# Antibody substitutions against a Myxococcota Gfa-like protein

The target was a Gfa-like protein from Myxococcota, with the sequence: MIAGGCLCGAVRYELRGASTSVTYCHCSMCRRWHGHLGAYAAVDRADFVLTEQRCLKWYVSSPTVRRGFCAECGSSLFFDQADLPKIAFCVGTLDEPTNLQSKAHIFVASKGDYYAVADDGLLRFDDSP

The starting antibody Fv, with heavy (HC) and light (LC) chains each numbered sequentially: VH: QVQLQESGPGLVAPSQSLSITCTVSGFSLTSNSVNWVRQPPGKGLEWLGMIYNKGETAYNSALKSRLSISKDNSKSQVFLKMNSLHTDDTARYYCARIGNWSLAYWGQGTTLTVSS VL: DIVLTQSPASLSASVGETVTITCRASGNIQNVLAWYQQKQGKSPQLLVYYASNLADGVPSRFSGSGSGTQYSLKINSLQPDDFGSYYCQHINFLPYTFGGGTKLEIK

Predicted complex (target, then binder):
Amino acid sequence: MIAGGCLCGAVRYELRGASTSVTYCHCSMCRRWHGHLGAYAAVDRADFVLTEQRCLKWYVSSPTVRRGFCAECGSSLFFDQADLPKIAFCVGTLDEPTNLQSKAHIFVASKGDYYAVADDGLLRFDDSP
Amino acid sequence: QVQLQESGPGLVAPSQSLSITCTVSGFSLTSNSVNWVRQPPGKGLEWLGMIYNKGETAYNSALKSRLSISKDNSKSQVFLKMNSLHTDDTARYYCARIGNWSLAYWGQGTTLTVSS
Amino acid sequence: DIVLTQSPASLSASVGETVTITCRASGNIQNVLAWYQQKQGKSPQLLVYYASNLADGVPSRFSGSGSGTQYSLKINSLQPDDFGSYYCQHINFLPYTFGGGTKLEIK
């Protein structure tokens, strides 16, 4: 069981099951949302539990996708696509130790022009795998 | 252009099994989930369950022991199976797809009557 | 499981009146609440999604509001075509559940 939350503590969650590996998303929407690429992992919805949601707010970014953030401190927390069995979370909001490992970069064809992707041995996909 | 269409047996005896087919068009079952909902005559709507794009399922807990949802992606078909039918299972059965954070797309429904 | 309690269960009103239907959730559903209209013998049709957004083609005399556990559907200046049944529903987290419905009848 791993817990996480926003900077101010007004949004907290627990992961009560196995998480996926970490994926870095370079698409333009993620870059606008986070101010740079996003780092995500996901759990089955049954294993995701909000323990504090006082300031949780959702931005609906498409007909099936919403992005969760803390309305008080602005932390980006969740990516939720309604018709998928898993919910994604921003791994930087986890309490340490996470015991997670990085696996892949996605949407590399859409990366910002201001940086290079490190030669880190991870899988790279121009779009989604 | 998104369309869902249910087809089923119409009339079934108690204790028998039901199989209803939802045929979809205008979207891919490999990228979308499908939900099942029923409505007894003169009564409200009841969510039965769903199947996700990769085949994982979720069910209404009260009906879980009698329900099975499966699909054939290549035929664009989703199947609802229900065992041990009772007269209380008489209802109109719908398949529906998520959009706009809601069930935005519905089939016309197919009526099941469970009677001797 | 989230229970959605709609009130009233039935309502009689005249053309031109304004009516409000409420939906109370047993826990926070984070505005993922939809309203459907269902006419006799037809499939439900989406009216409002995410508590307050009108679906395409829905007249502006319909409006949704609310947050957390308390939600409302308001219909201004009722028209003959508005009579039928109305349902709220959430899809925040599983299981998805519907309210019990409200039957709106012409007085």

All structures and binding effects here were predicted by computation, and none was measured.

## HC Y52I

The first substitution put isoleucine in place of HC Tyr52, which lay in CDR-H2 against the target's Asp83, Leu84 and Pro85. By the model, this mutant was far less likely to bind, and the starting antibody remained the working design. No reliable complex emerged. A branched aliphatic side chain probably could not cover this target loop as a flat ring did.

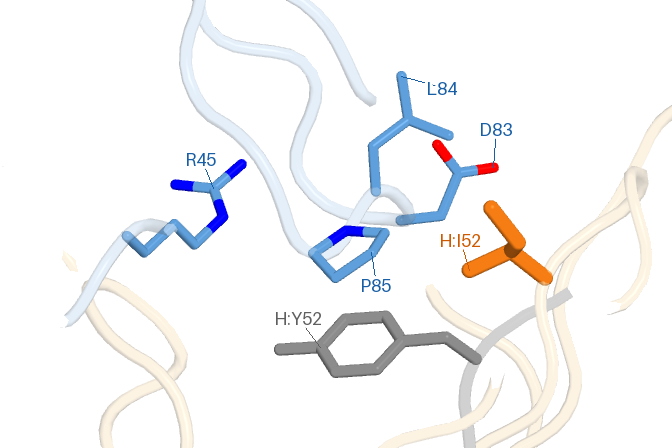
HC Y52I beside target Arg45, Asp83, Leu84 and Pro85, with the old side chain gray, the new one orange and target residues blue. The close-ups each come from a single predicted structure, whose polar contacts are dashed; the text counts only contacts that most of the models share.

## HC Y52H

The same tyrosine, resting on target residues 83–85, was changed to histidine. The predicted effect was negative, so tyrosine stayed. His52 reached only Pro85, suggesting that a smaller, more polar ring covered too little of the loop.

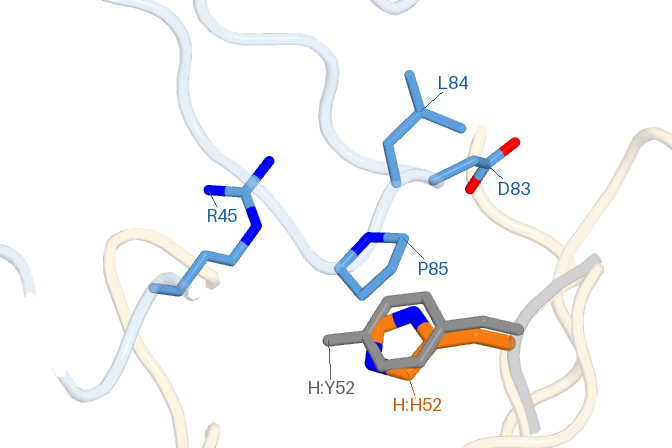
HC Y52H with target Arg45, Asp83, Leu84 and Pro85.

## HC S33N, HC Y52W and LC V32Q

This mutant enlarged three residues: HC Ser33, which touched target Asp83; HC Tyr52, on the same loop; and LC Val32, which grazed target Arg66. The combination was expected to reduce affinity sharply and was dropped. The model found no dependable binding arrangement. Crowding was a possible cause, but no single substitution could be blamed.

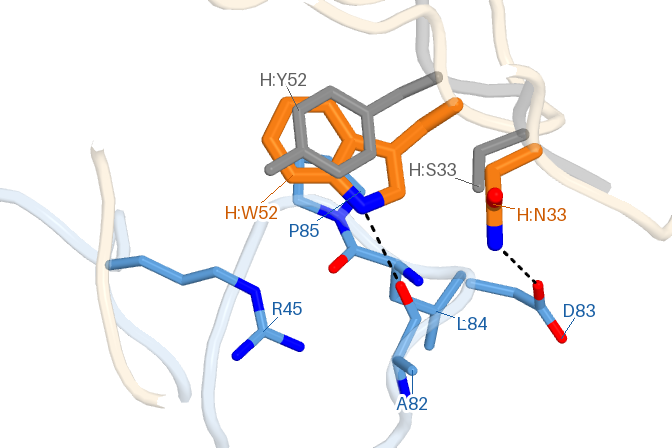
HC Y52W and HC S33N with target Arg45, Ala82, Asp83, Leu84 and Pro85.

## HC N100F

HC Asn100, in CDR-H3, shared a main-chain hydrogen bond with target Pro63. Replacing it with phenylalanine left predicted affinity about the same, and asparagine was retained. Phe100 preserved the bond and added packing against Pro63. The backbone apparently mattered more here than extra side-chain surface.

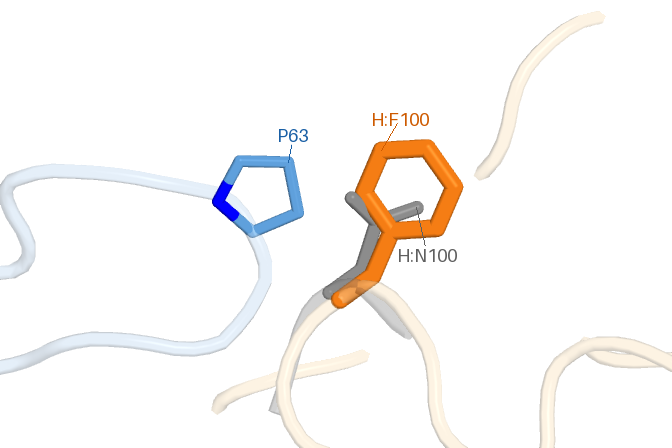
HC N100F beside target Pro63.

## HC I98V

Valine shortened HC Ile98, a CDR-H3 residue that sat against target Ala82. The predicted effect was neutral, and the working design kept isoleucine. Val98 only brushed Ala82, so this small hydrophobic contact probably contributed little.

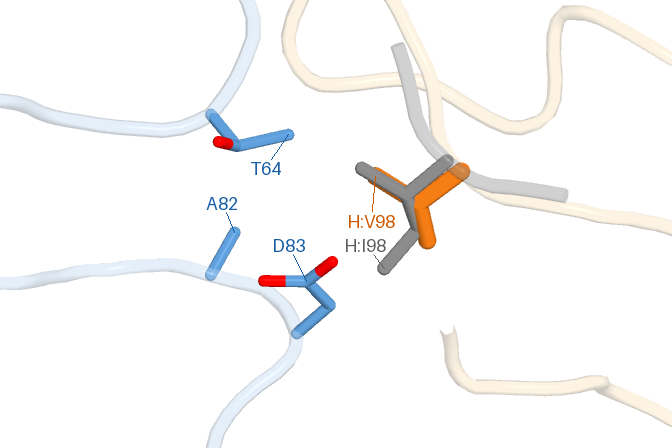
HC I98V with target Thr64, Ala82 and Asp83.

## HC E56L

HC Glu56, in CDR-H2, leaned on target Pro85 with its negative charge near that of target Asp44. Substituting leucine was expected to enhance affinity, and this mutant became the working design. Leu56 still packed against Pro85. The likely benefit was relief of charge repulsion while the nonpolar contact survived.

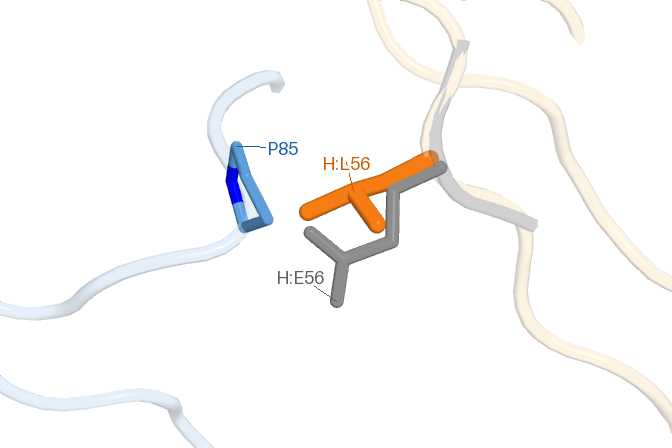
HC E56L beside target Pro85.

## HC S33A, LC N92Y and LC L94I

HC Ser33 touched target Asp83, while in CDR-L3, Asn92 hydrogen-bonded to target Arg66 and Leu94 had no consistent partner. Changing them to alanine, tyrosine and isoleucine, respectively, had a strongly negative predicted effect, and none was kept. The complex could not be modelled with confidence. Losing small polar groups beside two charged target residues may have hurt, but the substitutions were not tested separately.

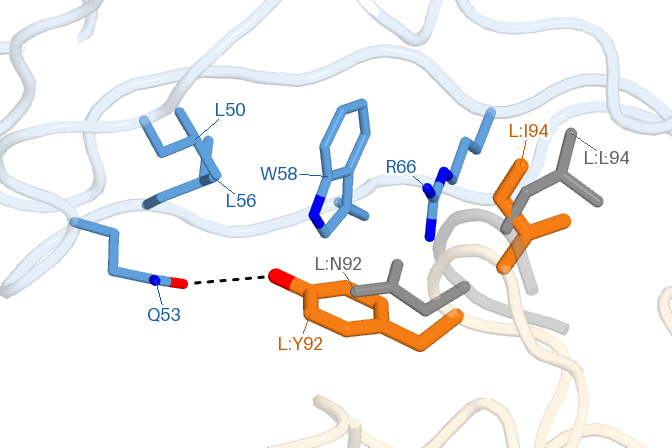
LC N92Y and LC L94I with target Leu50, Gln53, Leu56, Trp58 and Arg66.

## LC Q30N

LC Gln30, in CDR-L1, hydrogen-bonded to target Gln53 and Trp58 and also lay against the Trp58 ring. With asparagine there, the mutant was about as likely to bind, by the model, and the working design was unchanged. The shorter amide kept the packing but lost both bonds. Meanwhile, LC Asn92 gained a backbone hydrogen bond to target Arg66, which may have compensated.

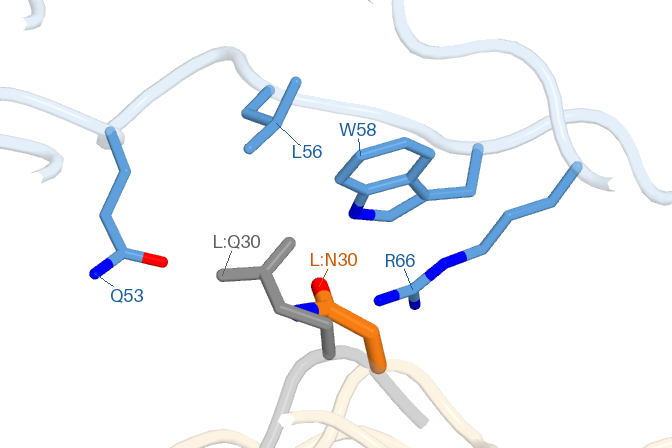
LC Q30N with target Gln53, Leu56, Trp58 and Arg66.

## HC Y52F, HC L56E and LC Q30N

This mutant removed the hydroxyl from HC Tyr52 on target residues 83–85, returned HC Leu56 on target Pro85 to glutamate, and shortened LC Gln30 beside target Gln53 and Trp58. The predicted effect was positive, and all three substitutions entered the working design.

HC Phe52 held the loop contacts and also reached Arg45, in a target helix. HC Ser33 now hydrogen-bonded to target Asp83 through both side chain and backbone, and HC Asn53 added a main-chain bond to the same residue. HC Glu56 packed on Pro85, no longer showing the close approach to Asp44, and LC Asn30 packed on Trp58.

Because Q30N alone had been neutral and leucine had previously outdone glutamate, a better-seated ring at HC 52 was a plausible explanation. Y52F was never tested alone, however, so the gain belonged to the combination.

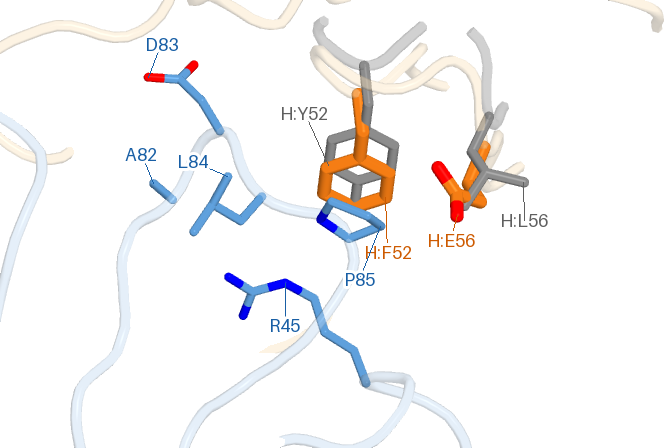
HC Y52F and HC L56E with target Arg45, Ala82, Asp83, Leu84 and Pro85.

## HC N100T

HC Asn100, still bonded through its backbone to target Pro63, was changed to threonine. The model judged this mutant much less likely to bind, and it was discarded.

Thr100 lost the bond and hardly met Pro63. Although HC Ile98 gained contact with target Asp83, HC Ser33 lost its packing and HC Asn53 its bond there, and HC Phe52 left target Arg45. Since phenylalanine had been tolerated earlier, bulk was an unlikely cause. Threonine branches next to the backbone and may have distorted CDR-H3.

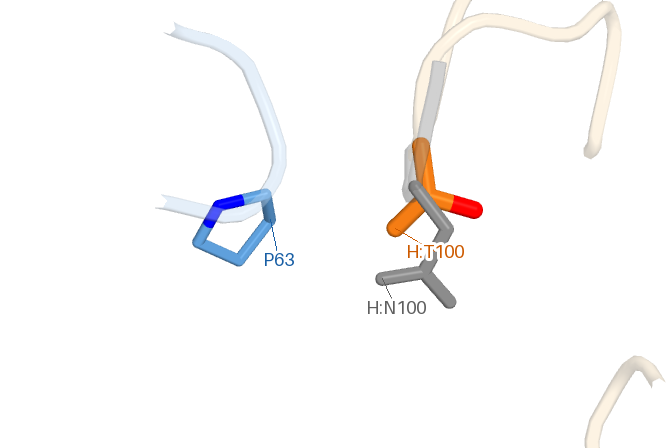
HC N100T beside target Pro63.

## HC W101F

HC Trp101, in CDR-H3, spread across target Thr64, Val65, Arg66, Asp80 and Ala82 and made a main-chain hydrogen bond with Pro63. Exchanging it for phenylalanine was expected to reduce affinity greatly, so tryptophan stayed.

Phe101 retained most of the packing and touched Pro63, but lost the hydrogen bond and the Asp80 contact. The bond between HC Asn53 and target Asp83 also disappeared. The larger indole was probably needed to span this patch and hold the backbone in position.

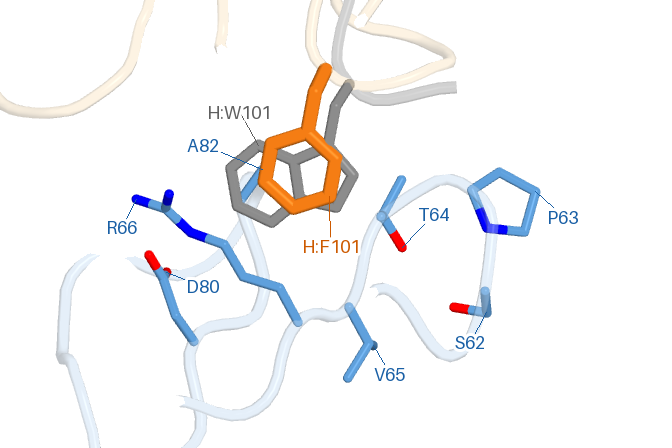
HC W101F with target Ser62, Pro63, Thr64, Val65, Arg66, Asp80 and Ala82.

## HC S33N, HC E56F and HC W101I

Three HC residues changed together: Ser33, hydrogen-bonded to target Asp83; Glu56, against target Pro85; and Trp101, on the patch around target Val65. Predicted affinity fell steeply, and the working design stood. No trustworthy complex was obtained. Losing the indole was a reasonable suspect given W101F, though the other substitutions could also have contributed.

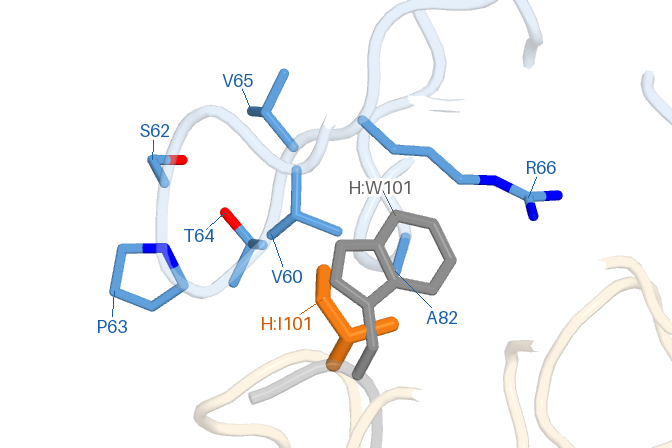
HC W101I with target Val60, Ser62, Pro63, Thr64, Val65, Arg66 and Ala82.

## HC N32M

HC Asn32, in CDR-H1, made only glancing contact with target Asp83. Methionine at this position made the antibody less likely to bind, by the model, and was not adopted. Met32 packed against Asp83, but neighboring HC Ser33 lost both hydrogen bonds to it, and HC Phe52 lost target Arg45. A nonpolar contact with an acidic residue seemed a poor trade for those interactions.

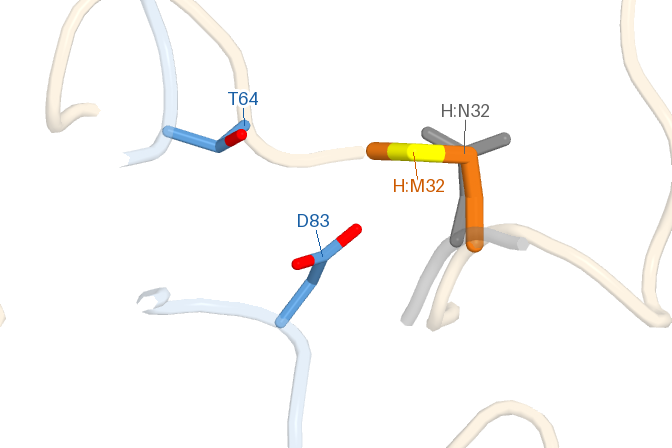
HC N32M with target Thr64 and Asp83.

## LC V32A

LC Val32, in CDR-L1, lightly touched target Arg66 and was trimmed to alanine. This substitution was expected to enhance affinity and joined the working design. Ala32 likewise only grazed Arg66, so its own contacts did not explain the gain. Nearby LC Asn30 acquired a hydrogen bond to target Gln53, suggesting that the smaller side chain let the CDR settle more favorably.

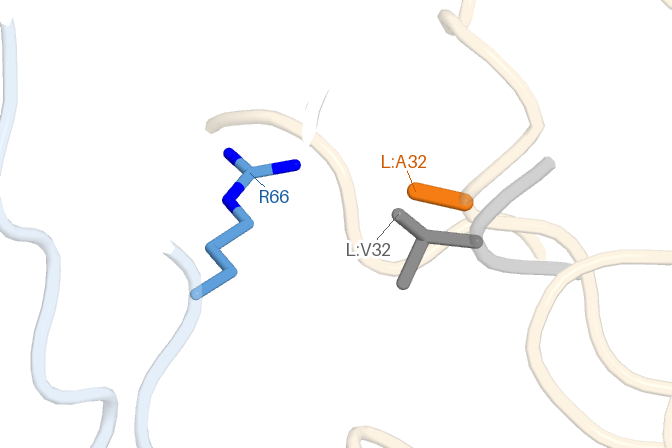
LC V32A beside target Arg66.

## The final design

The best design carried HC Y52F, LC Q30N and LC V32A, with HC 56 back at its original glutamate. It had a confidently modelled interface and was far more likely to bind than the starting antibody, by the model.

Its sequence was: VH: QVQLQESGPGLVAPSQSLSITCTVSGFSLTSNSVNWVRQPPGKGLEWLGMIFNKGETAYNSALKSRLSISKDNSKSQVFLKMNSLHTDDTARYYCARIGNWSLAYWGQGTTLTVSS VL: DIVLTQSPASLSASVGETVTITCRASGNINNALAWYQQKQGKSPQLLVYYASNLADGVPSRFSGSGSGTQYSLKINSLQPDDFGSYYCQHINFLPYTFGGGTKLEIK

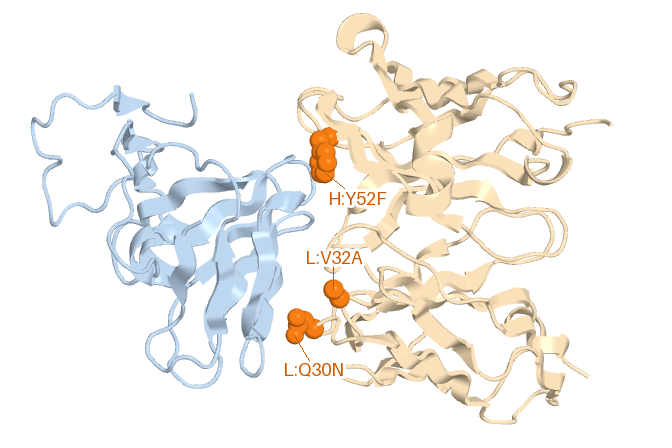
The final complex, with the target pale blue, the antibody pale orange and side chains that differ from the start shown as orange spheres.

## What the predictions favored

At the target's Asp83–Pro85 loop, the predictions favored a six-membered aromatic ring at HC 52, ultimately phenylalanine, with small, polar HC Ser33 and the backbone of HC Asn53 bonding to Asp83. HC 56 packed on Pro85 as either leucine or glutamate, with leucine preferred when the charge lay near target Asp44.

Around target Pro63–Arg66, they favored tryptophan at HC 101 and intact main-chain bonds from HC 100 and 101 to Pro63. Asparagine or phenylalanine served at HC 100, and isoleucine or valine at HC 98.

On the light-chain side, the favored design had a small residue at LC 32 and an amide at LC 30, beside target Gln53 and Trp58. LC Tyr50 and Asn92 hydrogen-bonded to target Arg66, while LC Phe93 covered the hydrophobic strand residues Phe48, Leu50 and Trp58, although none of these three LC positions was varied alone.

The predictions argued against isoleucine or histidine at HC 52, threonine at HC 100, a smaller side chain at HC 101, and methionine at HC 32, where added packing came at the cost of hydrogen bonds to Asp83.